Editing a nanobody against an archaeal Mrr-like domain

A tryptophan on a loop stands out in this binding site, among lysine-rich helices and a short hydrophobic strand. The target is an archaeal restriction system protein containing an Mrr-like N-terminal domain, and the binder is a nanobody. Nothing here is measured in a lab: structures and outcomes alike are computed.

Target sequence: MPRDNEVKLIAKLLLERLANMDKWGGAHSELKRVAKSLPLYIRETAKGKKQINQAVKLLLNQRFLLMKPSTGEWHVSLNPSMKKEIMDFIEENDKEDYKI

Starting nanobody: EVQLVESGGGLVQAGESLRLSCAASGSISSYALMGWYRQPPGKQREGVAAITSDGITNYAESVKGRFAISKANAKNTVYLQMNSLRPEDTAVYYCKVLEIGMSYWGQGTQVTVSS

A model of the two together, with the target as the first chain:
């Protein structure tokens, strides 16, 4: 479904941002900070915000993200035990498959 | 938007148990993450326990083995079962959901553990 592709693209972007920041296992980042690194057309629209939340739900349920208790807001990191699956997901959802 | 109401706090003695409840105004299965924070007297809020929509749990090290988070989707309620309570568990306990674009903290429920 086209909506599923859009959510998966956002999920891929979130994984890539965390990977580029080297946030694996005990190295974690505030989820809102990671979401703010996304393109404006995604993070500044009501549709995009809903899709970001759907993408986070997908990634947590697949265990690609670890949630970390911390002061203040929720923190996340990439699950090192799922590294292959995460990298496969990123490749399967290459930016070239996404149409705006 | 989502409304969260915490309840179940009180004054108990060390070693006793309490169960906190968090009633949500919307379907809790739609949230990626729900959980509990606490704010001890004179300290910053700290994460205690969290549960994903699929039921995956995570706990602060200080409460592992003593606290258990759960949810009842049919009741739109998240629970925190707190066993073997210690004086250092004294805090205001807050329920929280993960929702990008929203920041919400409820009023909390006071838990006081006397030695």
């Amino acid at each position: 479904m086209p909506r599923d592709n859009e959510v998966k693209l956002i999920a891929k972007l979130l994984l890539e941002r965390l990977a580029n920041m080297d946030k694996w296992g005990g190295a974690h980042s505030e989820l809102k900070r990671v979401a703010k690194s996304l393109p404006l057309y995604i993070r500044e629209t009501a549709k995009g915000k809903k899709q970001i939340n759907q993408a986070v739900k997908l990634l947590l349920n697949q265990r690609f993200l670890l949630m970390k208790p911390s002061t203040g807001e929720w923190h996340v990191s990439l699950n090192p035990s799922m590294k292959k699956e995460i990298m496969d997901f990123i490749e399967e959802n290459d930016k070239e498959d996404y149409k705006i | 938007e989502v409304q969260l109401v915490e309840s179940g706090g009180g004054l108990v003695q060390a070693g006793e148990s309490l169960r906190l409840s968090c009633a949500a105004s919307g379907s809790i299965s739609s949230y990626a993450l729900m959980g509990w924070y606490r704010q001890p007297p004179g300290k910053q809020r700290e994460g205690v326990a969290a549960i994903t929509s699929d039921g995956i749990t995570n706990y602060a090290e200080s409460v592992k083995g003593r606290f258990a988070i759960s949810k009842a989707n049919a009741k739109n309620t998240v629970y925190l079962q707190m066993n073997s309570l210690r004086p250092e568990d004294t805090a205001v306990y807050y329920c929280k959901v993960l929702e990008i674009g929203m920041s919400y903290w409820g009023q909390g429920t006071q838990v006081t553990v006397s030695s």

Numbering is sequential along each chain, not by an antibody scheme. Target residues are labelled as such, and all others belong to the binder. Each variant is built on, and compared with, the best design so far, called the incumbent.

1. Incorporating K96W/I100H is predicted to reduce affinity sharply. In the starting CDR3, Lys96 forms a salt bridge with target Glu73, while Ile100 rests against target Leu31, Ile52 and Asn53. Tryptophan cannot supply that charge, and histidine is more polar than isoleucine. Either could matter, but the variant has no reliable pose to inspect.

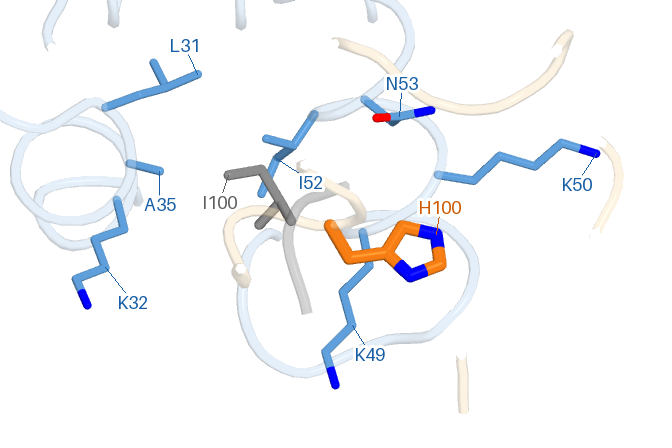
I100H near target Leu31, Ile52 and Asn53, with the old side chain gray, the new one orange and target residues blue. Dashes in these pictures mark polar contacts in a single prediction; the text counts only contacts that most of the models share.

2. In silico, the S29D/I56S/L98V variant's affinity falls far below the incumbent's. Originally, the Ser29 backbone hydrogen-bonds to target Lys57, Ile56 leans on target Arg63, and Leu98 touches target Leu31 and Trp74. Two hydrophobic side chains shrink and a charge appears, but without a dependable model of the complex, the cause stays open.

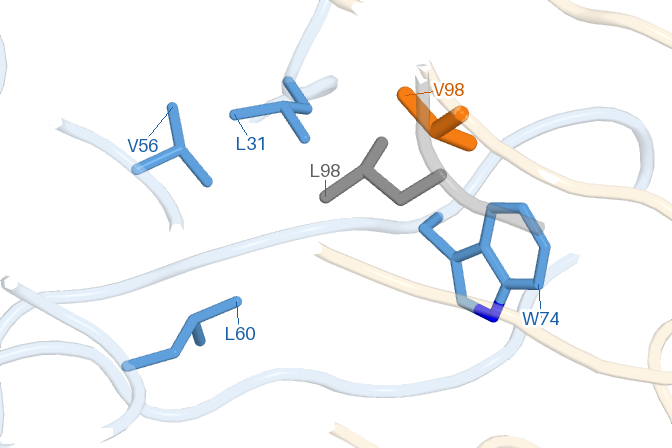
L98V beside target Leu31, Val56, Leu60 and Trp74.

3. S30W/L33N/A50L/I56V versus the incumbent: much weaker predicted binding, with no trustworthy pose. Leu33 and Ala50 both cover target Met67 and Trp74, a greasy patch that may suit neither a polar asparagine nor extra bulk. Ser30 only grazes target Lys57, and valine shortens the side chain facing target Arg63.

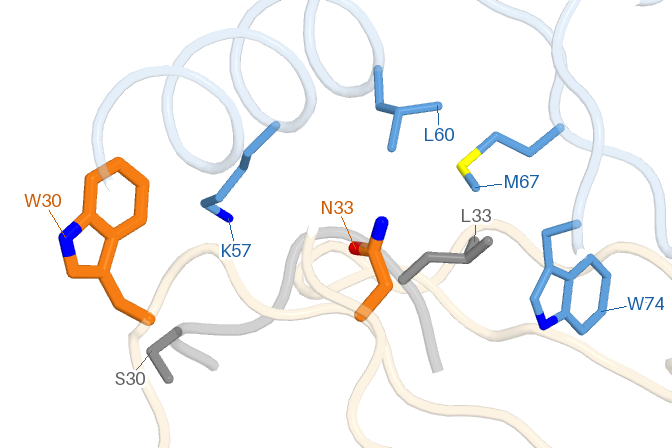
S30W and L33N with target Lys57, Leu60, Met67 and Trp74.

4. If A50W/S53Q/D54Q/N58L is applied, binding is expected to drop steeply. In this stretch of CDR2, Ala50 and Asn58 contact target Met67, while Ser53 and the Asp54 backbone hydrogen-bond to target Asn61. Tryptophan may overcrowd the space that alanine occupies, though the variant cannot be placed confidently enough to tell.

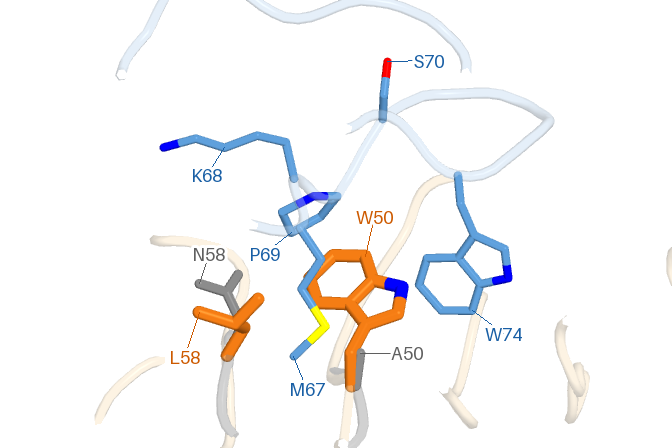
N58L and A50W laid onto the earlier design's pose, near target Met67, Pro69 and Trp74.

5. Incorporating A32V/D54G/I100V/M102T should leave predicted affinity about unchanged. Val32 trades target Lys57 for target Asn53, and Val100 trades target Leu31 for target Val56. Gly54 keeps the bond to target Asn61, which needs only backbone, and position 102 has no steady contact either way. Gains and losses seem to cancel, and the starting design remains the incumbent.

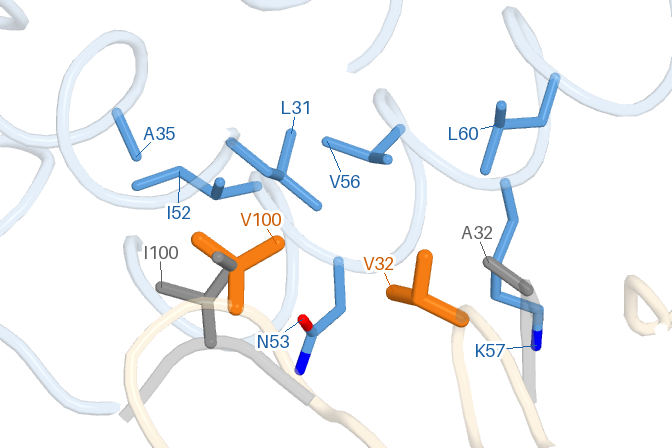
I100V and A32V with target Leu31, Ile52, Asn53, Val56 and Lys57.

6. In silico, the N58F/L98F variant's affinity improves over the incumbent's. Where Asn58 touches only target Met67, Phe58 also reaches target Leu66 and Pro69. In CDR3, Phe98 adds target Val56 to leucine's contacts with target Leu31 and Trp74. Broader nonpolar coverage plausibly explains the gain, although neither ring can be credited alone. Both edits carry forward.

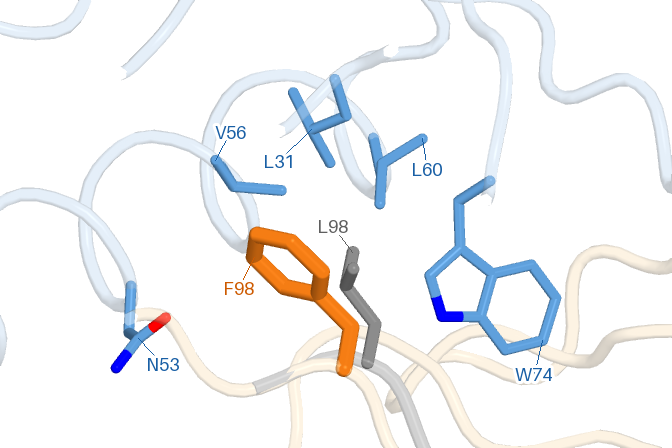
L98F among target Leu31, Val56 and Trp74.

7. S30I/F98I versus the incumbent: weaker predicted binding. Ile98 keeps target Trp74 but misses target Leu31 and Val56, and Ile30 finds no steady partner. Nearby, Ser29 and Ala32 both let go of target Lys57, so a loosened CDR1 may matter as much as the missing ring.

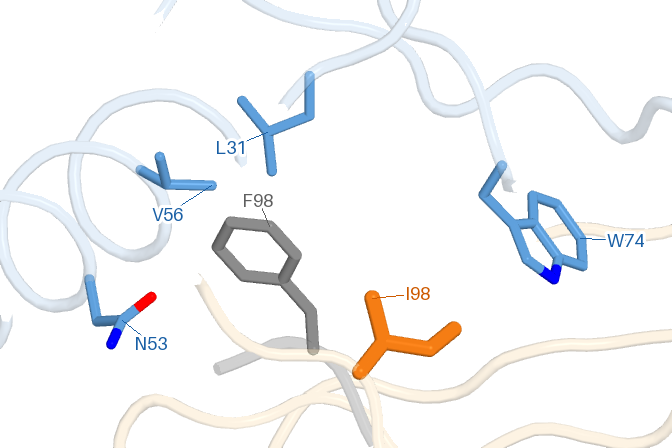
F98I with target Leu31, Val56 and Trp74.

8. If S53Q/G101E is applied, modelled binding goes down. Gln53 retains serine's contacts with target Lys57 and Asn61. Gly101 brushes target Lys49, and Glu101 merely brushes target Lys32, forming no salt bridge. The cost may be indirect, since Thr52 and Ile56 lose their hold on target Asn61, and Ser29 its bond to target Lys57.

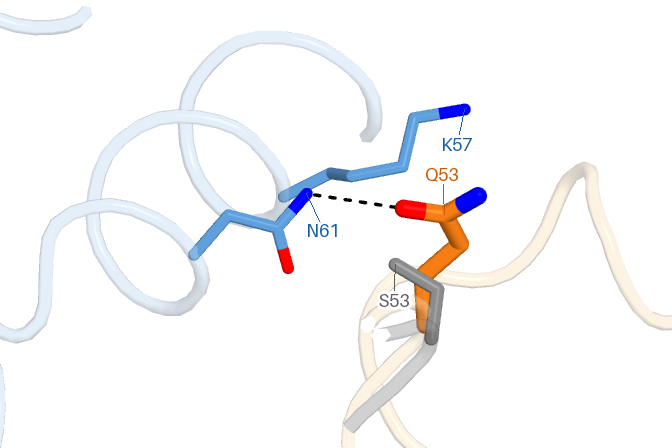
S53Q beside target Lys57 and Asn61.

9. Incorporating S29R/I100N is predicted to cut affinity heavily. Asn100 preserves the backbone bond to target Asn53 and the contact with target Lys49, but gives up target Ala35 and Ile52, nonpolar partners ill suited to an amide. Arg29 loses serine's backbone bond to target Lys57 and brings a like charge toward it. Both changes could contribute.

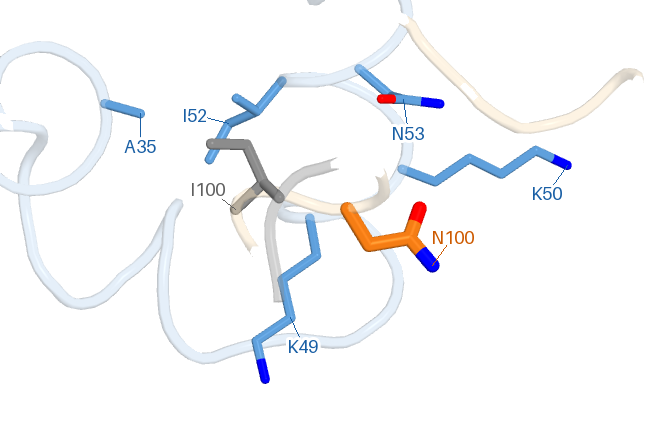
I100N near target Ala35, Lys49, Ile52 and Asn53.

10. In silico, the A32V/D54G/I100V/G101F variant's affinity rises above the incumbent's. Phe101 lies against target Lys32, Ala35, Lys49 and Ile52, where glycine offers almost nothing; lysine's long carbon chain can pack well with a ring. Val100 shifts onto target Leu31 and Val56, Val32 adds target Asn53, and Gly54 keeps its backbone bond. The first three edits make no net difference in variant 5, which points toward Phe101, but the background and fourth edit differ there. All four carry forward.

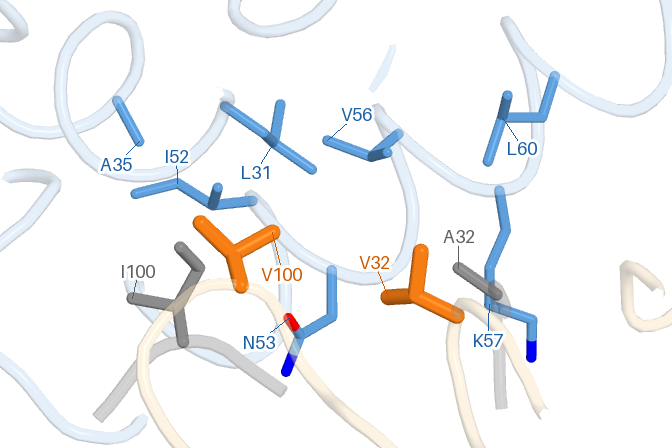
I100V and A32V against target Leu31, Ile52, Asn53, Val56 and Lys57.

11. F58P/F98P versus the incumbent: far weaker predicted binding, with no credible pose. Phe58 now spans target Leu60, Leu66, Met67 and Trp74, whereas Phe98 no longer has a steady contact. Proline removes that broad coverage at position 58, and at either position its constrained backbone could distort the nanobody.

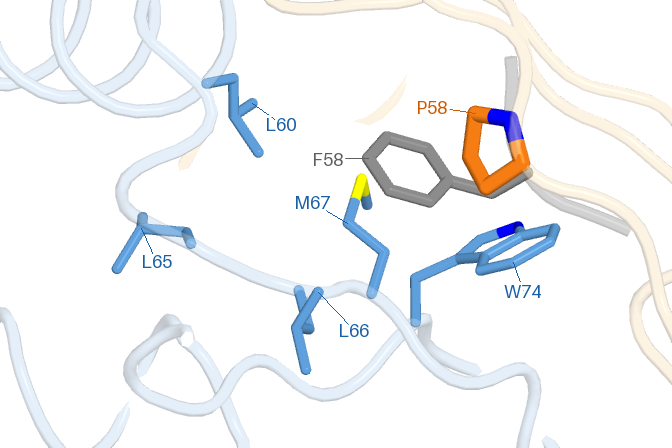
F58P with target Leu60, Leu66, Met67 and Trp74.

12. If L33S/S53V/I56L/F101Y is applied, binding is expected to fall a long way. Val53 touches target Lys57 but lacks serine's hydroxyl for target Asn61, and positions 52, 54 and 56 lose that partner too. Tyr101 keeps target Lys49 and Ile52 but not target Lys32 and Ala35. Ser33 does contact target Met67, which Leu33 only skims here. The collapse around target Asn61 is a likely contributor.

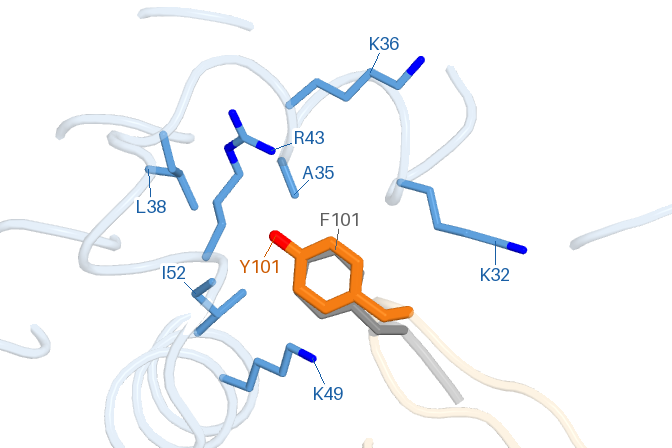
F101Y near target Lys32, Ala35, Lys49 and Ile52.

13. Incorporating S53T/Y59F/V100I/F101M is predicted to lower affinity greatly. Thr53 still bonds to target Asn61, and position 59 stays on the fringe of target Pro69. The larger changes are in CDR3: Ile100 retains only target Asn53, and Met101 touches target Lys36 in place of the ring's partners. Isoleucine packs well in earlier designs, so the trouble may lie with methionine or the pairing.

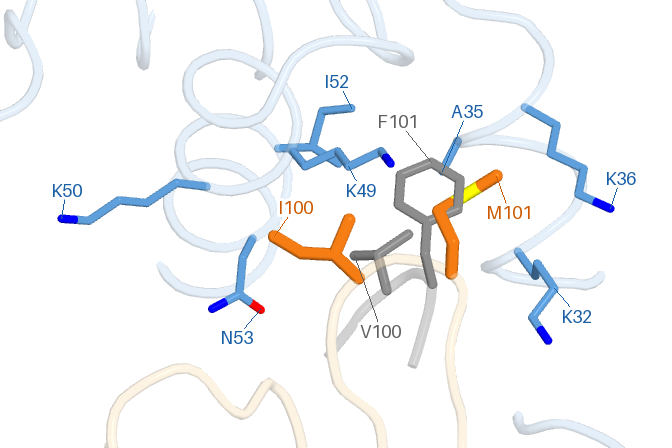
V100I and F101M with target Lys32, Lys36, Ile52 and Asn53.

14. In silico, the I56V/F98G/S103G variant's affinity surpasses the incumbent's. Val56 keeps isoleucine's contacts with target Asn61 and Arg63, and positions 98 and 103 have no steady contact before or after. Elsewhere, Leu33 settles onto target Leu60 and Met67, while several contacts with target Trp74 fade. The glycines may let CDR3 relax, but the contacts do not clearly explain the gain. All three edits carry forward.

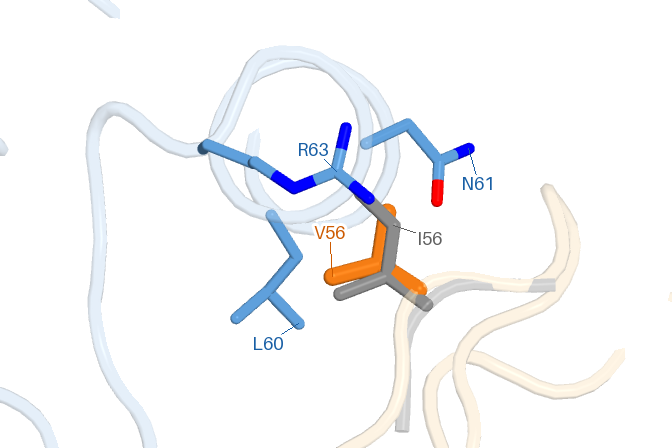
I56V beside target Leu60, Asn61 and Arg63.

15. V32R/L33F/S53G/F58M versus the incumbent: much weaker predicted binding, and no dependable pose. Val32 sits against target Asn53, Val56 and Lys57, where arginine would add bulk and positive charge. Gly53 drops the hydroxyl available to target Asn61, and the other edits reshape both Leu33 and Phe58, which share target Leu60 and Met67.

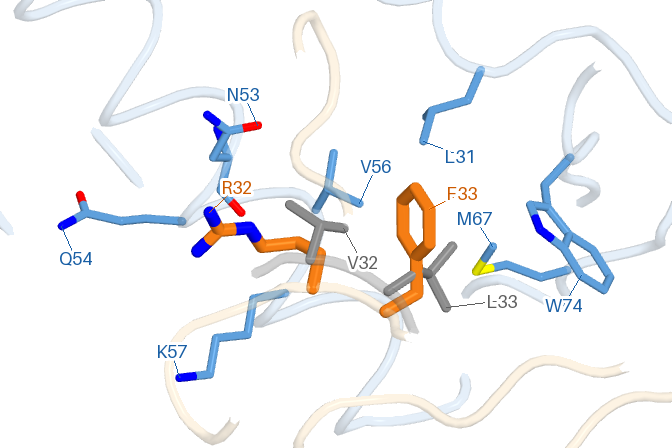
V32R and L33F with target Val56, Lys57, Met67 and Trp74.

16. If Y31I/V32S/G54D is applied, computed binding goes down markedly. Ser32 keeps target Lys57 but loses target Asn53 and Val56, as might be expected of a smaller, polar residue. Asp54 bonds to target Asn61, but the bond from Ser53 disappears. Ile31 gives up only a glancing contact with target Lys57.

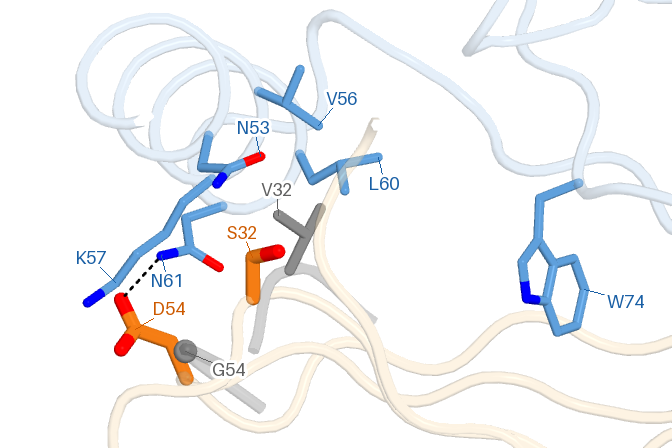
V32S and G54D with target Asn53, Val56, Lys57 and Asn61.

17. Incorporating L33W/T52W/K96I is predicted to weaken affinity severely. Trp33 holds target Trp74 but loses target Leu60 and Met67. Trp52 covers those two, at the price of threonine's bond to target Asn61. Ile96 abandons lysine's bond to the backbone of target Gly72 and its packing against target Trp74. Added hydrophobic bulk apparently cannot replace these polar anchors.

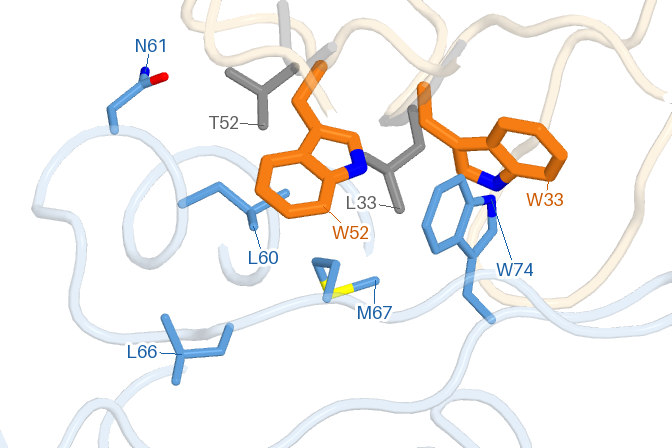
T52W and L33W among target Leu60, Asn61, Met67 and Trp74.

18. In silico, the F58N/G98F/F101W/M102T variant's affinity declines relative to the incumbent's. Asn58 gains a backbone partner in target Met67 but loses target Leu60 and Leu66. Phe98 touches target Trp74 as Lys96 leaves it. Trp101 keeps most of phenylalanine's packing and bonds through its backbone to target Lys32, while position 102 stays uninvolved. Reduced nonpolar coverage at position 58 is a plausible cause.

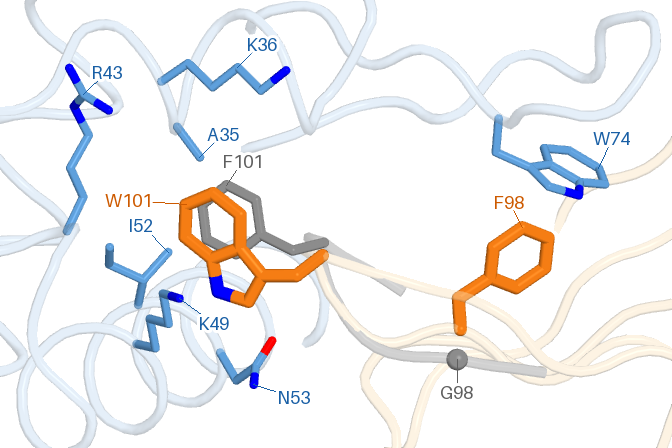
F101W and G98F with target Ala35, Lys49, Ile52 and Trp74.

The best design overall is variant 14, predicted to bind far better than the start and modelled with a confident interface. It carries A32V/D54G/I56V/N58F/L98G/I100V/G101F/S103G.

Final sequence: EVQLVESGGGLVQAGESLRLSCAASGSISSYVLMGWYRQPPGKQREGVAAITSGGVTFYAESVKGRFAISKANAKNTVYLQMNSLRPEDTAVYYCKVGEVFMGYWGQGTQVTVSS

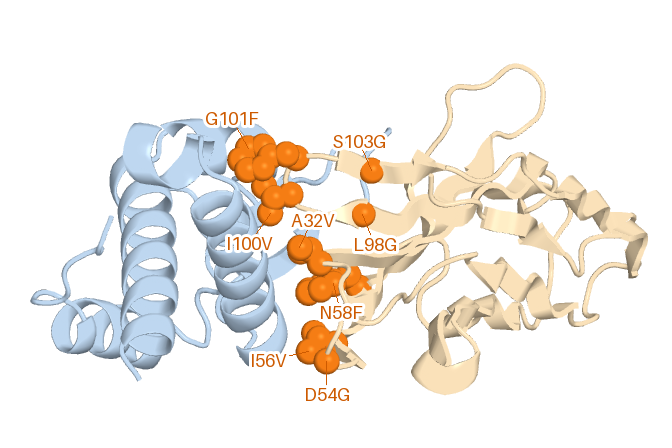
The final complex, with the target pale blue, the binder pale orange and side chains that differ from the start as orange spheres.

The predictions favor nonpolar coverage of two regions. Against the target's helices, that means compact valines at binder positions 32 and 100 and phenylalanine at 101. Over target Leu60, Leu66, Met67 and Trp74, it means Leu33 and Phe58. Position 98 needs no side chain in the final setting.

They also favor keeping the polar anchors: Thr52, Ser53 and the Gly54 backbone around target Asn61, with Val56 alongside, and Lys96 at the loop bearing target Gly72. The unedited framework residues Tyr37, Gly47 and Trp105 meet that same loop.

The changes to avoid, according to the predictions, are polar residues at 32, 33 or 100, added bulk at 33, 50 or 52, loss of Lys96 or the hydroxyl at 53, and proline at 58 or 98. Every variant combines several edits, so each of these preferences remains an inference.